# Nanobody design against a Chromobacterium XRE family transcriptional regulator

Target sequence: MKLNTMTAQERKALAEAAGTDHVYLYQCGAGLRKPSPDLCRRIVKADPRFLLSDLRPDIWDANTSVAVSSNDECMNSEVQS

Starting nanobody, numbered sequentially along the chain: QVQLQESGGGLVQPGGSLRLSCAASGSISNIYLEGWYRQTPGNQRELVATIGMSGFINYADSLKGRFTISRENAENTVYLQMNSLKPEDTAIYYCKYIIFDSGSGLPTYWGQGTQVTVSS

This is the structural model for those sequences.
């Protein structure tokens, strides 16, 4: 799920659910800002259609078991990328 | 296709408590957000509390600690427990559902409202 595919109404609903500002979400989806790791976690909790790797692929990689986002593997897995 | 029925409002003295209920019926598949809003005459509806699909809760800052939102998944019912009520909490309280609808994005449904009156 990507922020830039959301309508204005959908962004307002997500902002309401995640406790953030809908203009900030627009800026994140437009590439003008990067959502913080804390905001990313709140977004995923509010709307499980999002993955942490969808929001910050520079922090969370869906193709590796990077410990930043997964609890199934130790921090040792992150050195393989 | 979704109908909402609020209940539990009424007249209460300052310092009292009420529990509002909102039962949803109709074609409910996936709920995006459930919430409570309130409105006084001449003003727009204001946020009280929301609970998201994963259980993430957001409160209006001024109401945090006095009001508690919860839900009963098996009953499609959302509750608002209101404690330490004050005269300024007097309002019509509305429940809100946002659901997934593949053809319509995230349609919003509102209840009819339930009156809460806090007066000595």
């Amino acid at each position: 799920m990507k922020l830039n595919t959301m309508t204005a109404q959908e962004r307002k609903a997500l902002a309401e659910a995640a406790g953030t500002d809908h203009v900030y979400l627009y800026q994140c989806g437009a590439g003008l800002r990067k959502p913080s790791p804390d905001l990313c976690r709140r977004i995923v909790k509010a709307d499980p259609r999002f993955l942490l790797s969808d929001l910050r692929p520079d922090i969370w990689d869906a193709n590796t078991s990077v410990a930043v986002s997964s609890n199934d593997e130790c921090m040792n897995s992150e050195v393989q990328s | 296709q979704v109908q909402l029925q609020e209940s539990g409002g009424g007249l209460v003295q300052p310092g009292g408590s009420l529990r509002l209920s909102c039962a949803a019926s109709g074609s409910i598949s996936n709920i995006y957000l459930e919430g409570w809003y309130r409105q006084t005459p001449g003003n727009q509806r204001e946020l009280v509390a929301t609970i998201g699909m994963s259980g993430f809760i957001n409160y209006a800052d001024s109401l945090k600690g006095r009001f508690t939102i919860s839900r009963e998944n098996a009953e499609n019912t959302v509750y608002l427990q209101m404690n330490s009520l004050k005269p300024e909490d007097t309002a019509i309280y509305y429940c809100k559902y946002i659901i997934f609808d593949s053809g319509s994005g995230l349609p919003t449904y509102w209840g009819q409202g339930t009156q809460v009156t806090v007066s000595s």

All structures and binding effects here are model predictions, and experiments might show something different.

## Step 1: L33K and F56N

What is the predicted effect of L33K and F56N on binding?

Result: Negative. Two hydrophobic side chains, in the binder's CDR1 and CDR2, become polar. Neither design docks reliably, so contacts cannot explain the decline. The starting design remains the current lead.

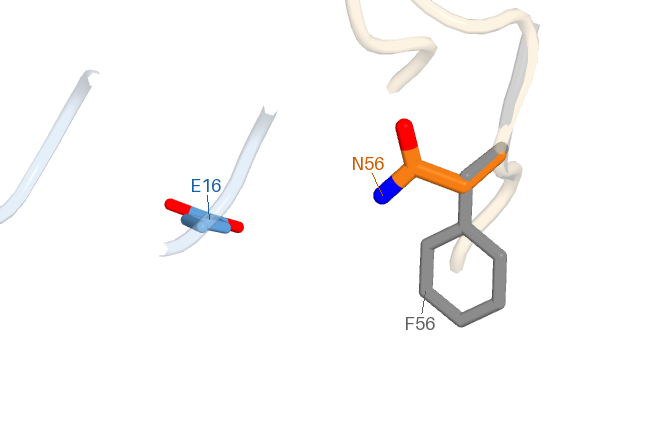
F56N near target E16, with the old binder laid onto the new pose; close-ups show old side chains gray, new ones orange and target residues blue. These views use one predicted model apiece and draw its polar contacts as dashes; the text counts only contacts that most of the models share.

## Step 2: L33F

What affinity change is expected for L33F?

Result: A decrease. This CDR1 swap stays hydrophobic but adds bulk. The binder's placement is still uncertain, leaving the cause open, and leucine stays.

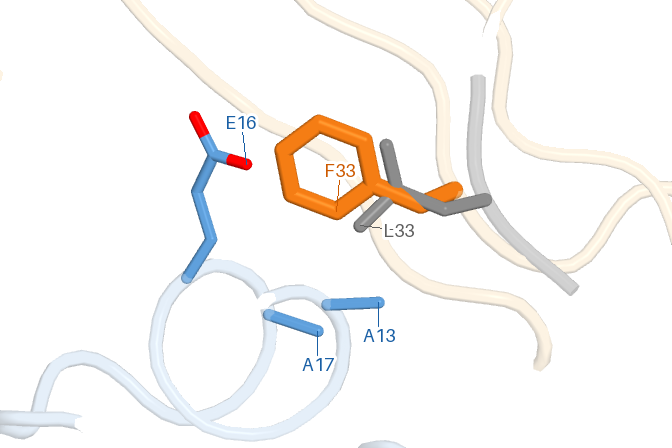
L33F with target A13, E16 and A17.

## Step 3: L106R

How does L106R affect the computed affinity?

Result: Affinity decreases. A long, positive side chain replaces a CDR3 leucine, again with no dependable pose to interpret. The swap is dropped.

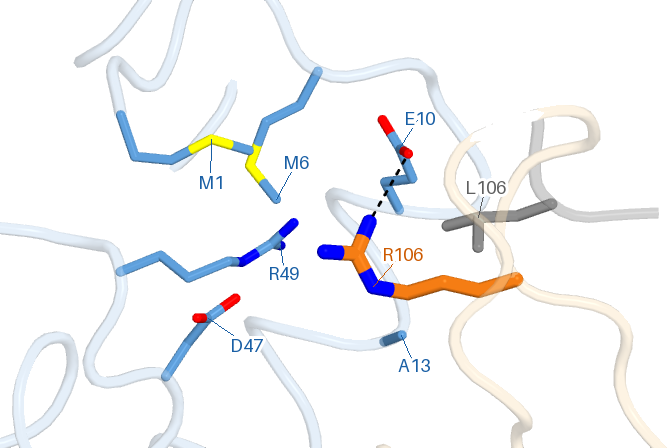
L106R with target M1, M6, E10, A13, D47 and R49.

## Step 4: G105Y

What does G105Y do to predicted recognition of the target?

Result: Recognition looks essentially the same. The glycine design has no settled pose, and the new CDR3 tyrosine only grazes target Q9, which probably adds little. Glycine stays.

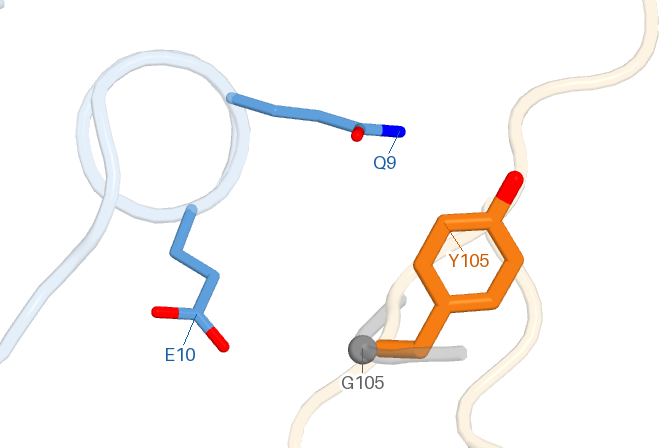
G105Y with target Q9 and E10.

## Step 5: S54G

Up, down or flat: predicted binding after S54G?

Result: Up. A defined pose emerges, in which the backbone of G54, in CDR2, hydrogen-bonds to the backbone of target K45. Having no side chain may let the loop bend or approach the target helix more closely. This becomes the current lead.

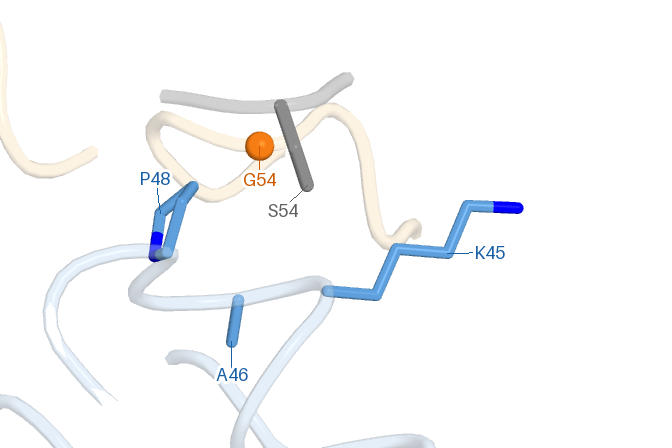
S54G with target K45, A46 and P48.

## Step 6: G54N and N58D

How does the G54N, N58D variant compare with the current lead in predicted affinity?

Result: It falls far short. The pose becomes unreliable, so G54's bond to target K45 and N58's light contacts with target E16, A17 and G19 are no longer seen. Asparagine might crowd position 54, or aspartate might repel E16; this pair cannot tell us which. Both CDR2 swaps are discarded.

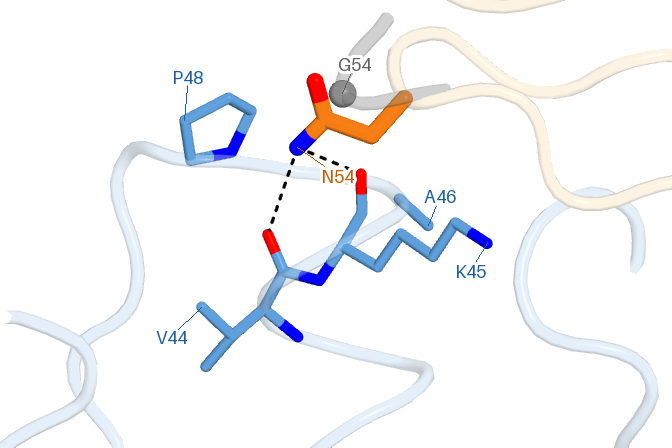
G54N with target V44, K45, A46 and P48.

## Step 7: F56Y and I98L

What is the modelled effect of F56Y and I98L on binding?

Result: Strongly positive. Y56 in CDR2 lies against target A18, R42, K45 and A46, as phenylalanine did. L98 in CDR3 keeps isoleucine's contact with target A13, while binder L106 loses target E10. A hydroxyl-bearing ring may suit a patch mixing alanines with charged residues, but the contacts do not explain the gain, and neither swap can be credited alone. Both join the current lead.

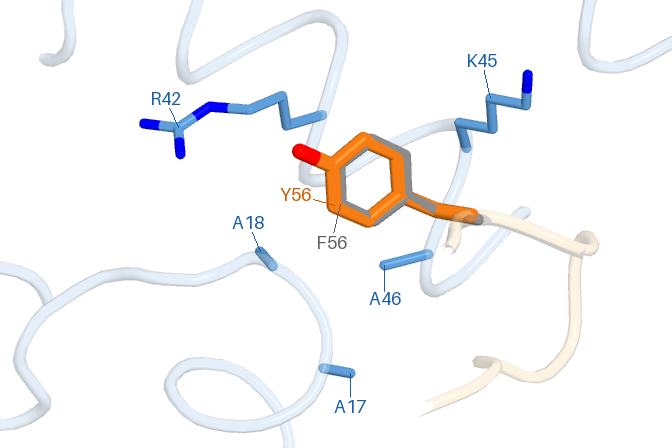
F56Y with target A17, A18, R42, K45 and A46, the old binder laid onto the new pose.

## Step 8: G54N

What affinity change is expected for G54N alone?

Result: A large decrease. The defined pose disappears, along with the backbone bond to target K45. Asparagine is damaging even without N58D, which suggests that this spot needs glycine's small size or backbone freedom. G54 stays.

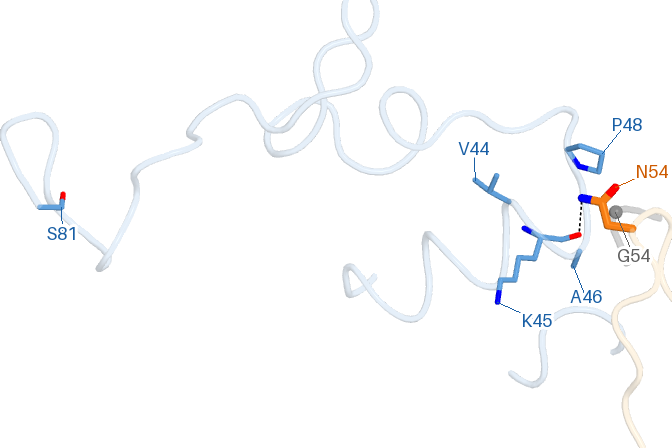
G54N with target V44, K45, A46, P48 and S81.

## Step 9: G54Y and L98A

How do G54Y and L98A affect the computed affinity?

Result: Affinity decreases sharply. G54 bonds to target K45 and L98 rests on target A13 in the current lead, but the variant cannot be placed reliably. A ring at 54 plausibly crowds the interface, though shortening residue 98 may also cost contact. Neither swap is kept.

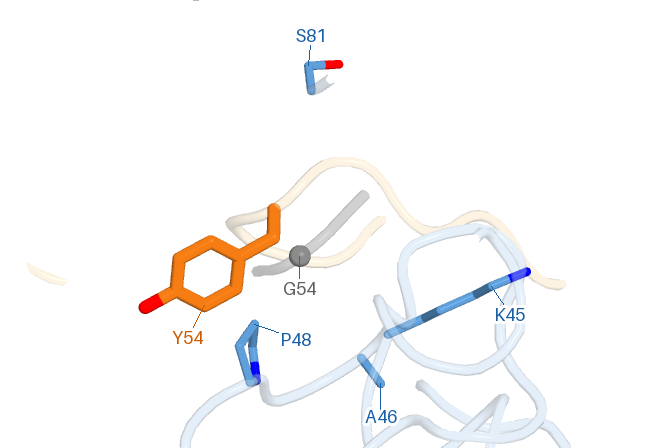
G54Y with target K45, A46, P48 and S81.

## Step 10: G52S and S104G

What do G52S and S104G do to predicted recognition?

Result: Recognition improves. G52 in CDR2 only brushes target A46, whereas serine sits against it and hydrogen-bonds to its backbone. Residue 104 in CDR3 skims target E10 either way.

The neighbours adjust: binder M53 trades its backbone bond with target A46 for contact with target D47, and G54's backbone still bonds to target K45, though no longer to its backbone. Serine's new bond is a plausible source of the gain, but it is not tested alone. Both swaps carry forward.

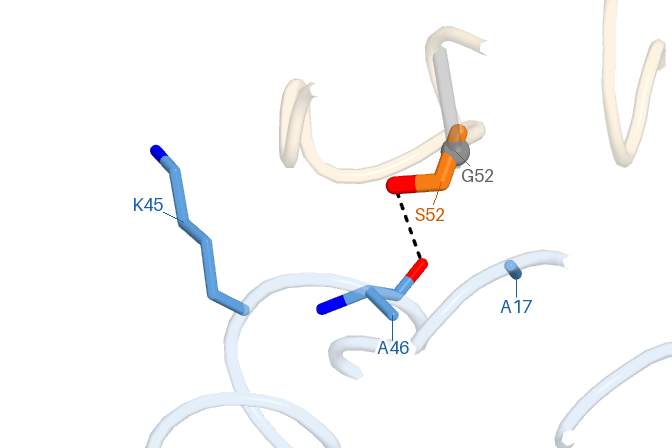
G52S with target A17, K45 and A46.

## Step 11: F100Y and G105V

Up, down or flat: predicted binding after F100Y and G105V?

Result: Down. In CDR3, F100 lies against target R49, while tyrosine hardly reaches it. Residue 105 stays at the fringe of target Q9, and binder L106 regains target E10. Aromatic rings pair well with arginine, so loosening that contact may be the cost, though valine could also stiffen the loop. The current lead stands.

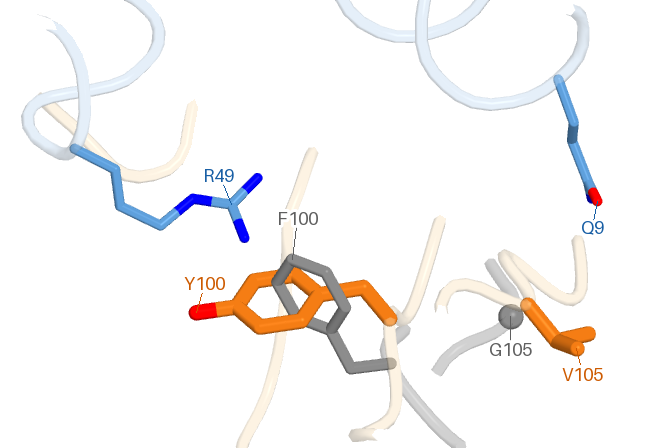
F100Y and G105V with target Q9 and R49.

## Step 12: Y56R

How does Y56R compare with the current lead in predicted affinity?

Result: It falls short. Arginine keeps tyrosine's four target partners, A18, R42, K45 and A46, and adds hydrogen bonds to the backbone of target A17 and A18. It also brings positive charge close to target R42. Repulsion and the loss of the ring probably outweigh the new bonds, so Y56 stays.

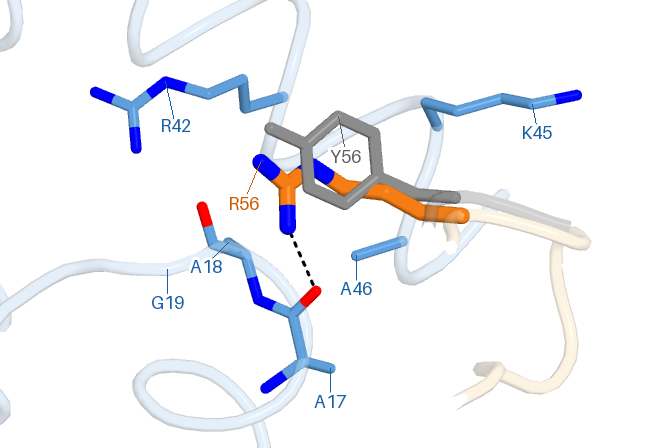
Y56R with target A17, A18, G19, R42, K45 and A46.

## Step 13: M53R and Y56F

What is the modelled effect of M53R and Y56F on binding?

Result: Strongly negative. In CDR2, methionine's contacts with target D47 and P48 give way to an arginine near the like-charged target R49. Binder F100 loses R49, and G54 loses its bond to target K45. F56 keeps tyrosine's partners, so charge repulsion is the likelier cause, although the missing hydroxyl may contribute. Both swaps are dropped.

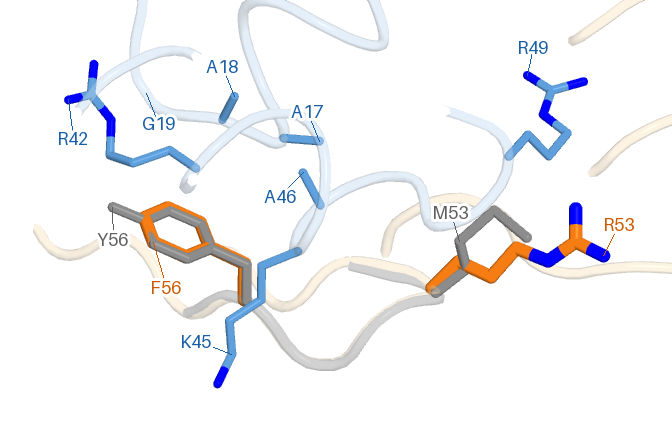
Y56F and M53R with target A17, A18, G19, R42, K45, A46 and R49.

## Step 14: M53I and L98I

What affinity change is expected for M53I and L98I?

Result: An increase. I53 touches target A46, D47 and P48 only lightly, where methionine sat firmly against the last two. Residue 98, back to isoleucine, still meets target A13. Elsewhere, binder K96 gains contact with target E16, and L106 with target Q9 and E10. The pair may seat CDR3 better, but their roles cannot be separated. This becomes the current lead.

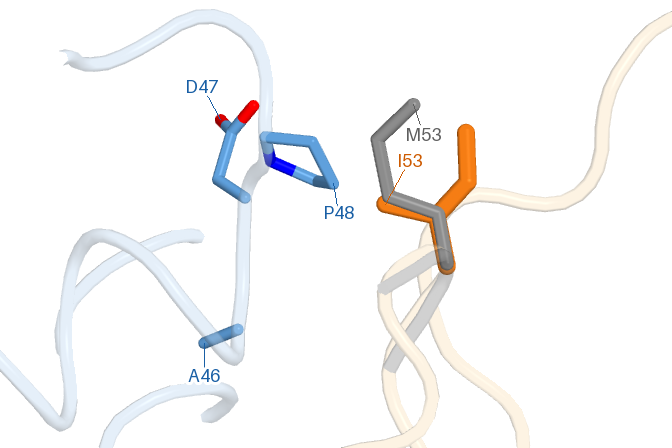
M53I with target A46, D47 and P48.

## Step 15: N30S

How does N30S affect the computed affinity?

Result: There is no discernible effect. Neither side chain at this CDR1 position makes lasting contact with the target, which probably explains why. N30 stays.

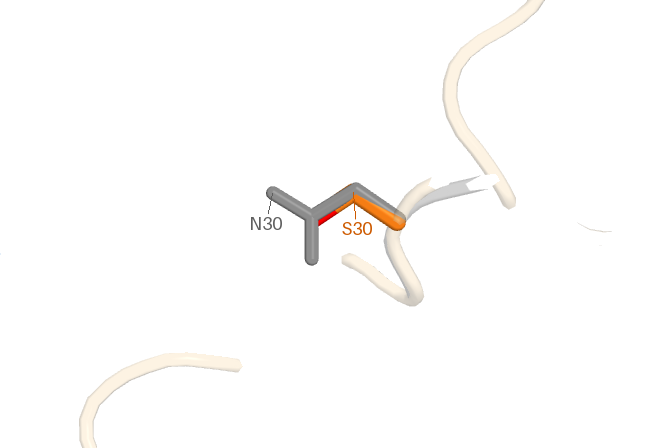
N30S, with no target residue close enough to draw.

## Step 16: G54S

What does G54S do to predicted recognition?

Result: Recognition suffers. In the current lead, G54 makes a backbone-to-backbone hydrogen bond with target A46. Serine bonds to the backbone of target K45 and A46 and touches P48, yet these extra contacts bring no net benefit. Even a small side chain may strain the loop, and glycine is retained.

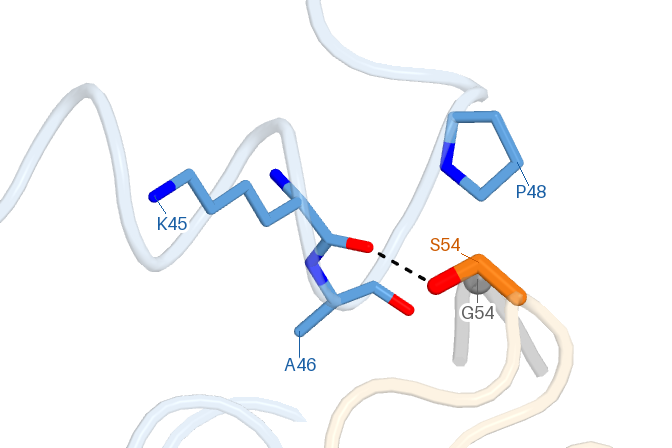
G54S with target K45, A46 and P48.

## The final design

The best design comes from step 14. It carries G52S, M53I, S54G, F56Y and S104G, and is predicted to bind far better than the start, with a confidently modelled interface.

Final sequence: QVQLQESGGGLVQPGGSLRLSCAASGSISNIYLEGWYRQTPGNQRELVATISIGGYINYADSLKGRFTISRENAENTVYLQMNSLKPEDTAIYYCKYIIFDSGGGLPTYWGQGTQVTVSS

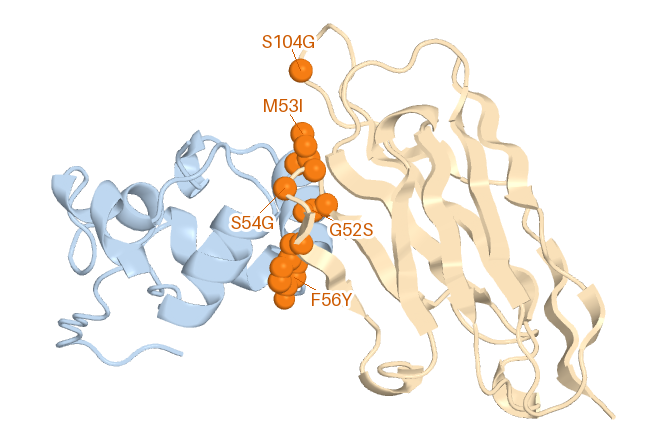
The whole final complex, target pale blue and binder pale orange, with side chains that differ from the start as orange spheres.

## What this target wants

Around target K45 and A46, the predictions favor a CDR2 that reaches the target's backbone, with a small hydrogen-bonding serine at 52 and glycine at 54. They favor an aromatic ring at 56, tyrosine in the best design, spanning target A18, R42, K45 and A46, and an uncharged, hydrophobic residue at 53.

Along the target helix from Q9 to A18, the modelled interface relies largely on hydrophobic side chains. Binder L33 covers target E16 and A17, I98 meets A13, and L106 lies against Q9 and E10, its backbone bonding to Q9. Binder F100 adds a ring against target R49.

Three polar anchors, never varied here, complete the site. Binder Y32 hydrogen-bonds to target D47 while contacting A13 and L14. Framework Y37 hydrogen-bonds to target E16, and binder K96 forms a salt bridge with the same glutamate.

The predictions disfavor every side chain tried at 54, and positive charge near target R42 or R49. They also favor keeping leucine at 33 and 106, though the alternatives were tried without a reliable pose. Extra hydrogen bonds do not guarantee a predicted gain, as R56 and S54 show.